# Nanobody mutations against PurS

The target was the bacterial phosphoribosylformylglycinamidine synthase subunit PurS.

Target sequence: MSQYRIEVRVKPRPGLLDPQGKAIHHSLNSLGWEGVNDVSVGKAIYIDIDADSADAALETVEVMCRKLLANPVTEDFEVSVIDETEQTSS

Starting nanobody, numbered sequentially rather than by an antibody scheme: QLQLVESGGGLVQAGGSLRLSCTASGSVWAMGWFRQGPGKEREFVAVIYVSGKSTYYVDSVKGRFTISRDNAKNTLYLQMNSLKSEDTAVYYCAATTVKGMRDKDYWGKGTRVTVSS

Computed backbone of the complex, before any changes:
Amino acid sequence: MSQYRIEVRVKPRPGLLDPQGKAIHHSLNSLGWEGVNDVSVGKAIYIDIDADSADAALETVEVMCRKLLANPVTEDFEVSVIDETEQTSS
Amino acid sequence: QLQLVESGGGLVQAGGSLRLSCTASGSVWAMGWFRQGPGKEREFVAVIYVSGKSTYYVDSVKGRFTISRDNAKNTLYLQMNSLKSEDTAVYYCAATTVKGMRDKDYWGKGTRVTVSS
């Protein structure tokens, strides 16, 4: 049993409206970065979870993504283990 | 490239049952089912992870459909009970070999399920 720190990146699917990304893209072009062709904005979610293995932690968090953390119509997700702390429990 | 072959589709009366199968040509992290009804976009149905214990279902099929996998055979199953006309669709097997990535799915060609009244 270990504690895992999981990073979840939730991003809009390509081709859907992203008003924040569109506004940032416009601003970057106006500030002189005219080679920027697209901007999209997502969020990162950090979860500390106890699990028997890294794979078990990933499976659990991926289910959380499908149920709650990502909109299944408009968003994609990417999940990774970014830290592990061994635990000694009685 | 990973290949997925579905089978088990057919015509069934409302209230009936079907069992779909999908065989993968190699080991996979997650396997699942999507479906596309007439004139509709493809929608998620269910997923099962390599442990065989982590599953998730769309609300409309909970309690009626059961997803399972046999890792020794690289085969995914969907037991569909209490079928309704709204379950009529082409059912697609999907799988990923990459942990944590939704957007790297492999897809089968689909198997047609028709539920008649």

All structures and outcomes here were computed, and none was confirmed by experiment.

## Design 1: V47T+V98K

Binder V47 lay against target R66, while binder V98 had no consistent target contact. Making V47T+V98K raised predicted binding, and this design replaced the start as the running best.

T47 only grazed R66, and K98 found no steady partner. Elsewhere, backbone hydrogen bonds appeared from binder V50 to target E59 and from binder R102 to target R66. The loops may have settled more favorably, but neither mutation can be credited alone.

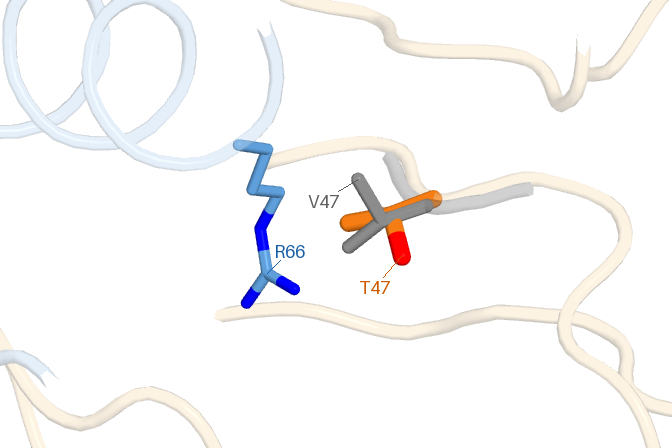
V47T beside target R66, with the old side chain in gray, the new one in orange and target residues in blue. Each close-up shows one of several predicted models, with close polar atoms joined by dashes; some don't hold up in repeat predictions, and the text doesn't count them.

## Design 2: S54Y

Binder S54 sat against E59 on a target helix and hydrogen-bonded to it. With S54Y, predicted binding came out far weaker than for the running best.

No reliable complex was obtained. Tyrosine also has a hydroxyl, but its bulky ring probably could not place that group where serine had.

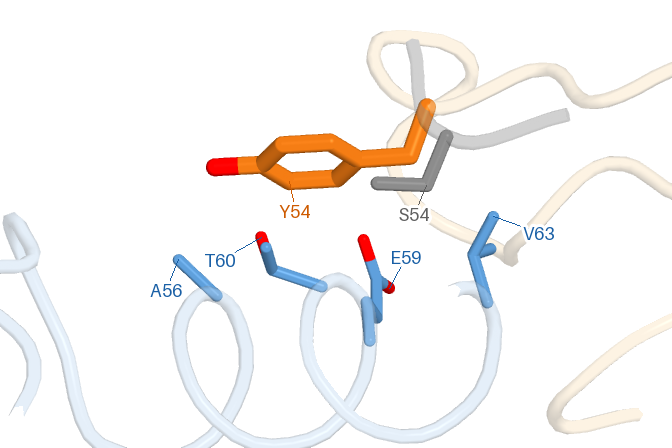
S54Y with target A56, E59, T60 and V63.

## Design 3: K99I+M101G

Binder K99 formed a salt bridge with target D55 and touched L58, while binder M101 rested on target E78. The K99I+M101G variant was expected to bind far more weakly than the running best.

Its placement on the target was uncertain. Losing lysine's charge, losing methionine's packing or loosening the loop with glycine could each have contributed.

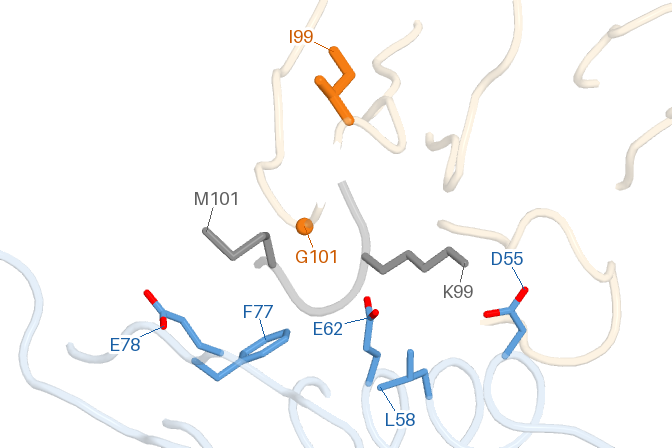
K99I+M101G laid onto the earlier design's pose, with target D55, L58, E62, F77 and E78.

## Design 4: Y49F

Binder Y49 packed against target E59, E62 and V63 and hydrogen-bonded to E62 and R66. After Y49F, computed affinity worsened sharply.

The binder had no dependable pose. Phenylalanine keeps the ring and lacks only the hydroxyl, which suggests that the hydrogen bonds were central to anchoring this position.

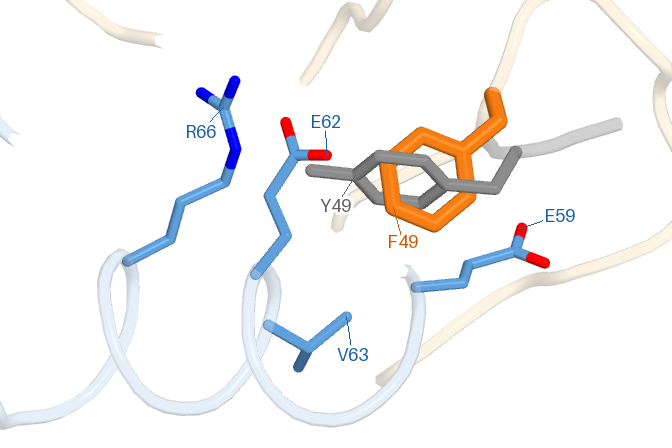
Y49F with target E59, E62, V63 and R66.

## Design 5: R102F

Binder R102 formed a salt bridge with target D76, touched P72 and F77, and hydrogen-bonded to the P72 backbone. It also made the backbone bond to R66 and lay near the like-charged target R13. The R102F variant was predicted to bind less tightly than the running best.

F102 kept the R66 bond, packed against R13, D76 and F77, and gained a backbone-to-backbone bond with F77. These contacts apparently did not repay the loss of arginine's salt bridge and side-chain hydrogen bonding.

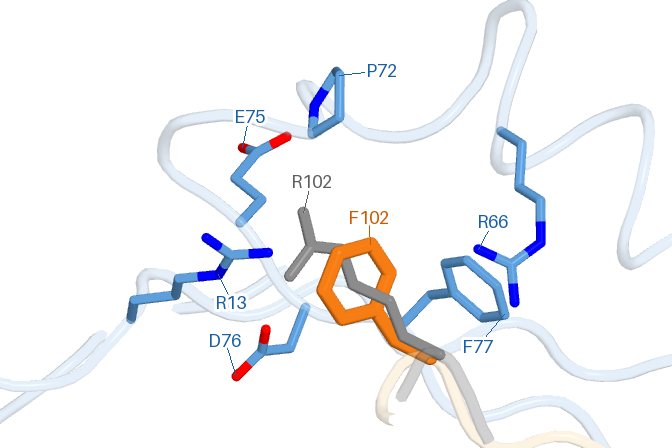
R102F with target R13, R66, P72, E75, D76 and F77.

## Design 6: K53G

Binder K53 had no lasting contact with the target. Making K53G sent predicted binding down steeply.

The complex could not be modelled with confidence, and direct contacts do not explain the loss. Glycine may have loosened the loop that presented binder S51 and S54 to target E59.

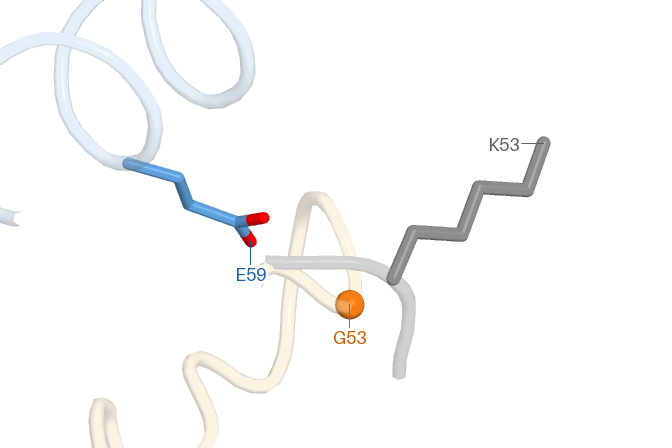
K53G laid onto the earlier design's pose, with target E59.

## Design 7: Y56K

Binder Y56 leaned on target R66 and K67. With Y56K, modelled binding came out much weaker than for the running best.

No convincing pose emerged. Lysine probably gave up a broad packing surface while bringing positive charge toward two positive target residues.

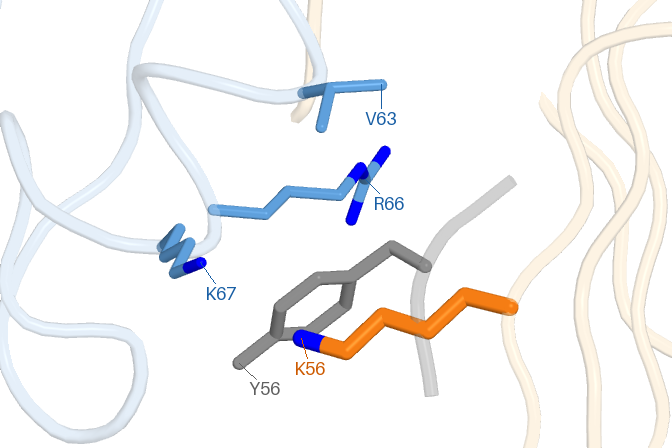
Y56K with target V63, R66 and K67.

## Design 8: W29Y+R102Y

Binder W29 covered target D55, L58, E59 and E62 and hydrogen-bonded to E62. Binder R102 bridged to target D76 and contacted R66, P72 and F77. The W29Y+R102Y variant was expected to bind far more weakly than the running best.

The new contacts could not be assigned reliably. A smaller ring at 29 may have covered the helix less well, and tyrosine at 102 could not form the salt bridge, but this design did not separate the effects.

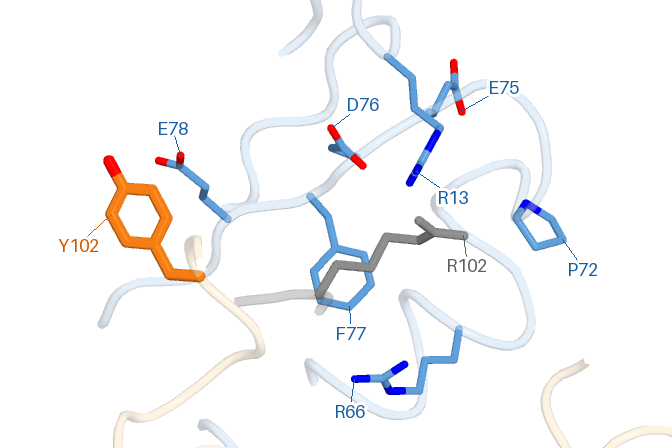
R102Y from the double variant, laid onto the earlier design's pose, with target residues including R13, D76 and F77.

## Design 9: Y56H

The ring of binder Y56 rested against target R66 and K67. After Y56H, predicted affinity worsened greatly.

The binding geometry was left unresolved. Histidine is aromatic and usually neutral, so charge repulsion alone seems unlikely to explain both losses at 56. The site probably favored tyrosine's larger ring.

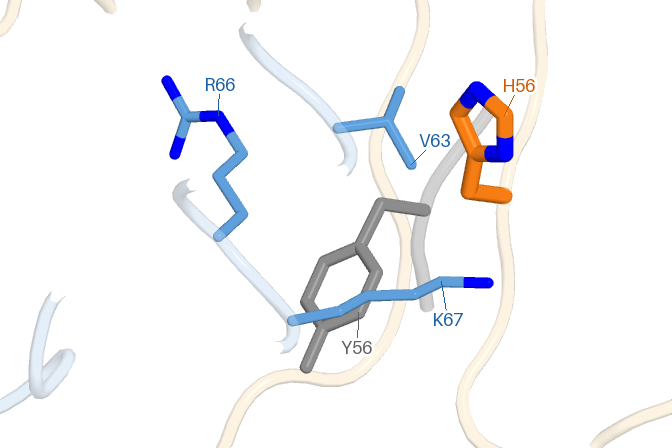
Y56H with target V63, R66 and K67.

## Design 10: R102L

Binder R102 paired with target D76 and hydrogen-bonded to the P72 backbone. The R102L variant was predicted to bind much less tightly than the running best.

L102 retained the backbone bond to target R66 and touched R66 and F77, but lost the D76 and P72 interactions. Hydrophobic packing again seemed a poor substitute for polar contacts.

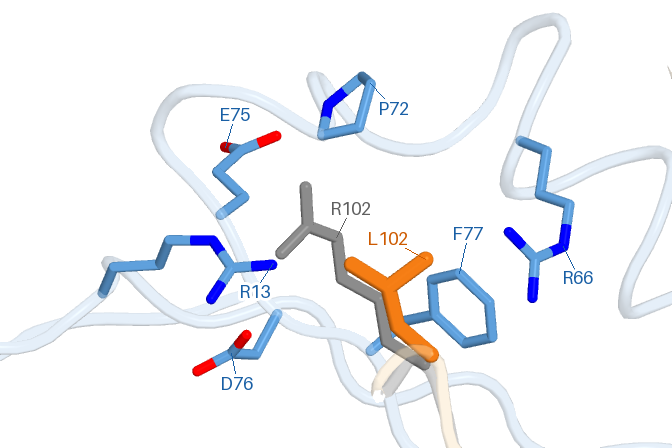
R102L with target R13, R66, P72, E75, D76 and F77.

## Design 11: Y49R

Binder Y49 lay across the target helix, hydrogen-bonding to E62 and R66. Making Y49R caused a large drop in predicted binding.

No trustworthy pose was found. Arginine can donate hydrogen bonds, but it lacks the ring and might repel target R66. Together with Y49F, this suggested a need for both ring and hydroxyl.

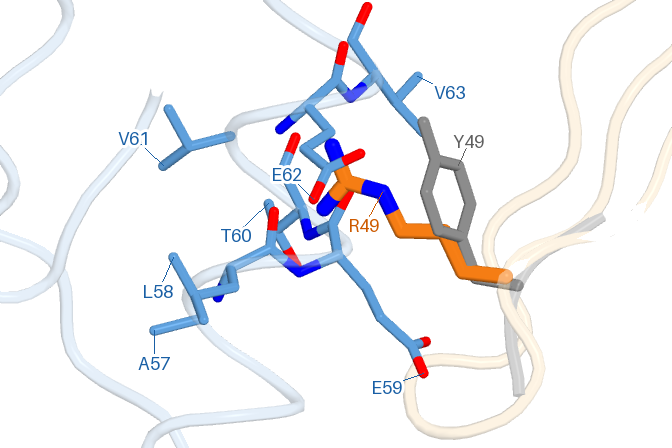
Y49R laid onto the earlier design's pose, with target A57 through V63.

## Design 12: R102Y

Binder R102 held its salt bridge to target D76 close to the positive target R13. With R102Y alone, computed binding came out far weaker than for the running best.

Y102 hydrogen-bonded to R13, packed against R13 and F77, and made backbone bonds with target R66 and F77. Losing the D76 and P72 interactions probably outweighed any relief of repulsion. The contacts do not explain why tyrosine fared worse than phenylalanine.

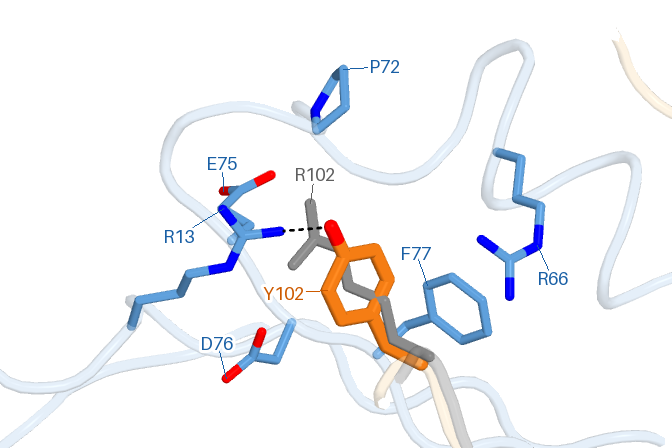
R102Y with target R13, R66, P72, E75, D76 and F77.

## Design 13: V50R

Binder V50 contacted the target through a backbone hydrogen bond to E59. The V50R variant was expected to bind more tightly than the running best, and it was carried forward.

R50 kept that bond and added a salt bridge to target D55, the likely source of the gain: a long, positive side chain suits this acidic end of the helix. Binder R102 also gained packing against target R13 and a backbone-to-backbone bond with F77.

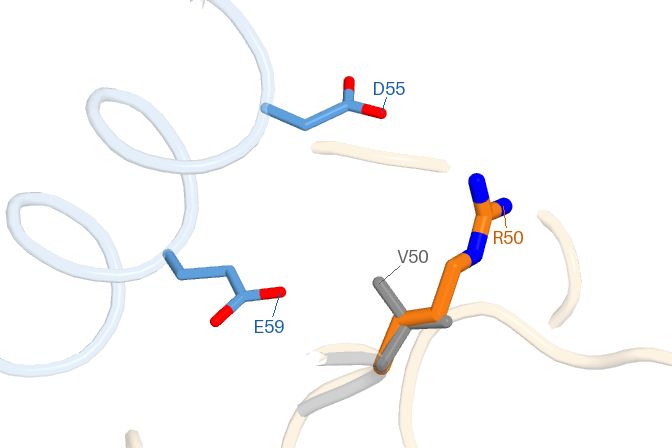
V50R with target D55 and E59.

## Design 14: R102Y

With R50 in place, binder R102 still bridged to target D76 and now hydrogen-bonded to the backbones of both P72 and E75. After R102Y in this background, modelled affinity worsened severely.

This time the binder could not be placed reliably. The extra salt bridge at target D55 apparently could not compensate for removing arginine at 102.

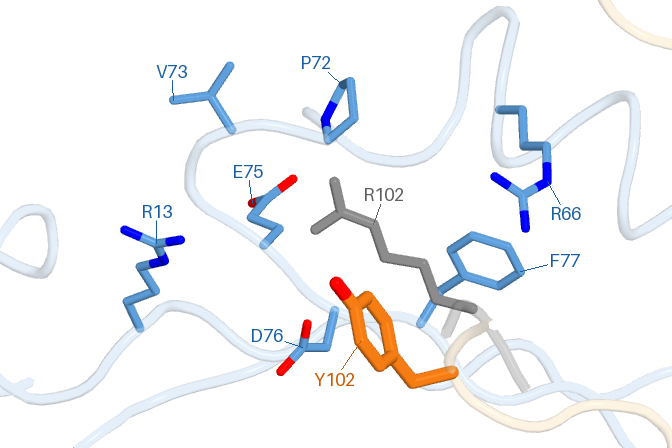
R102Y with target R13, R66, P72, V73, E75, D76 and F77.

## Design 15: K104Y

Binder K104 sat near target R66, which is also positively charged. The K104Y variant was predicted to bind more tightly than the running best and took its place.

Y104 packed against R66 and hydrogen-bonded to it, while binder T47 lost its contact with that residue. The gain probably came from exchanging a repulsive charge for a neutral ring and hydroxyl that suit arginine.

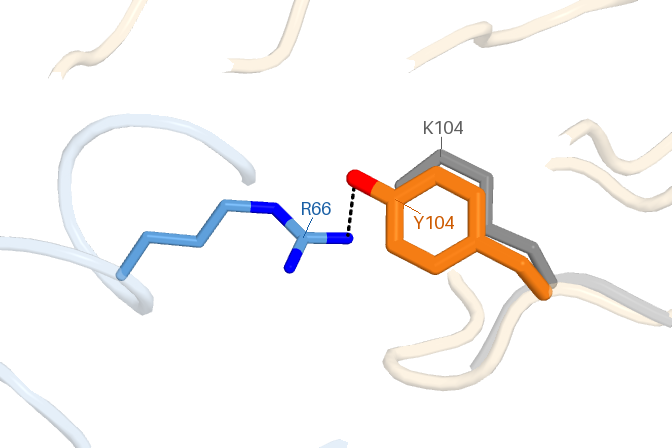
K104Y with target R66.

## Design 16: K99N

Binder K99 formed a salt bridge with target D55 and lay against L58. Making K99N lowered predicted binding.

N99 kept the L58 contact but lost the salt bridge. The positive charge at 99 therefore seemed useful even with binder R50 also engaging D55.

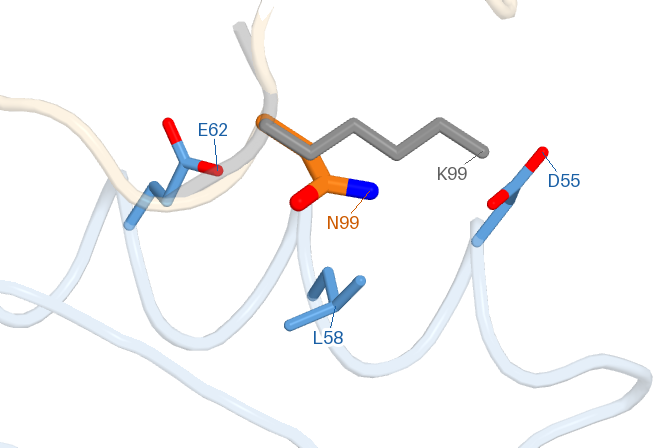
K99N with target D55, L58 and E62.

## Design 17: T55M

Binder T55 only brushed target V63. With T55M, predicted binding came out about equal to the running best, and the mutation was not kept.

M55 made similarly marginal contact with V63, so the longer side chain apparently found little extra surface to cover.

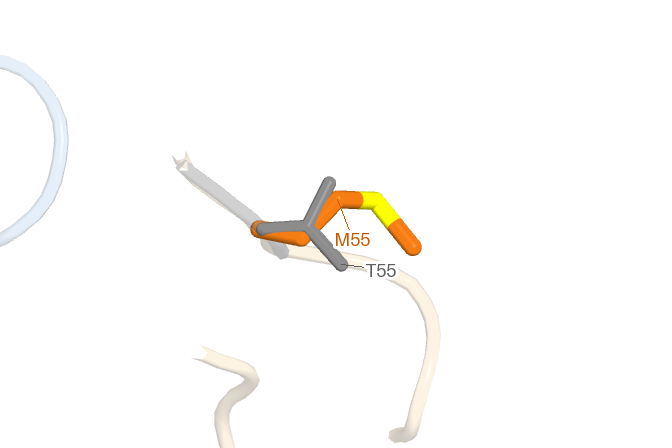
T55M, with no target residue close enough to be drawn.

## V47T+V50R+V98K+K104Y

The best design overall was design 15, which carried these four mutations and was predicted to bind far more tightly than the start. Its interface was modelled with confidence.

Final sequence: QLQLVESGGGLVQAGGSLRLSCTASGSVWAMGWFRQGPGKEREFVATIYRSGKSTYYVDSVKGRFTISRDNAKNTLYLQMNSLKSEDTAVYYCAATTKKGMRDYDYWGKGTRVTVSS

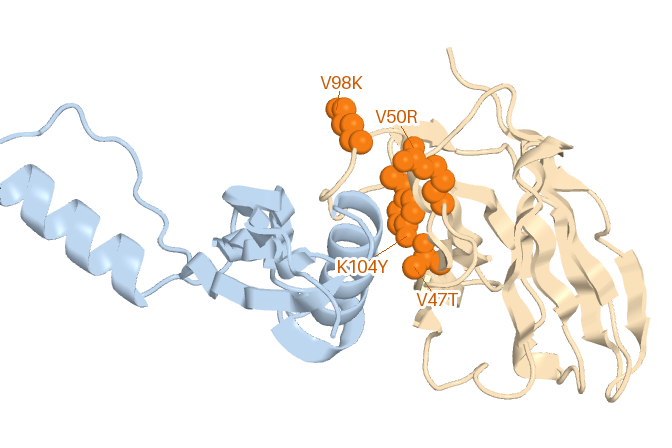
The final complex, with the target in pale blue, the binder in pale orange and side chains that differ from the start as orange spheres.

## What the predictions favor against PurS

On the acidic part of the target helix, the predictions favor positive side chains at binder 50 and 99 to pair with D55, and a small hydrogen-bonding residue at 54 for E59. Tyrosine is preferred at binder 49, where it links target E62 and R66, and at 56 and 104, where it meets the basic patch around R66. Arginine is favored at binder 102, reaching target D76 and nearby backbone despite the neighboring R13.

The modelled interface also rests on binder W29 covering the helix, S51 bonding to target E59, G100 pairing with the V79 backbone and M101 touching E78, although none of these was mutated alone.

The predictions argue against positive charge at binder 56 or 104, bulk at 54, glycine at 53, and losing the hydroxyl at 49 or the large ring at 56. They also disfavor trading the salt bridges at 99 and 102 for neutral contacts, even when new packing appears.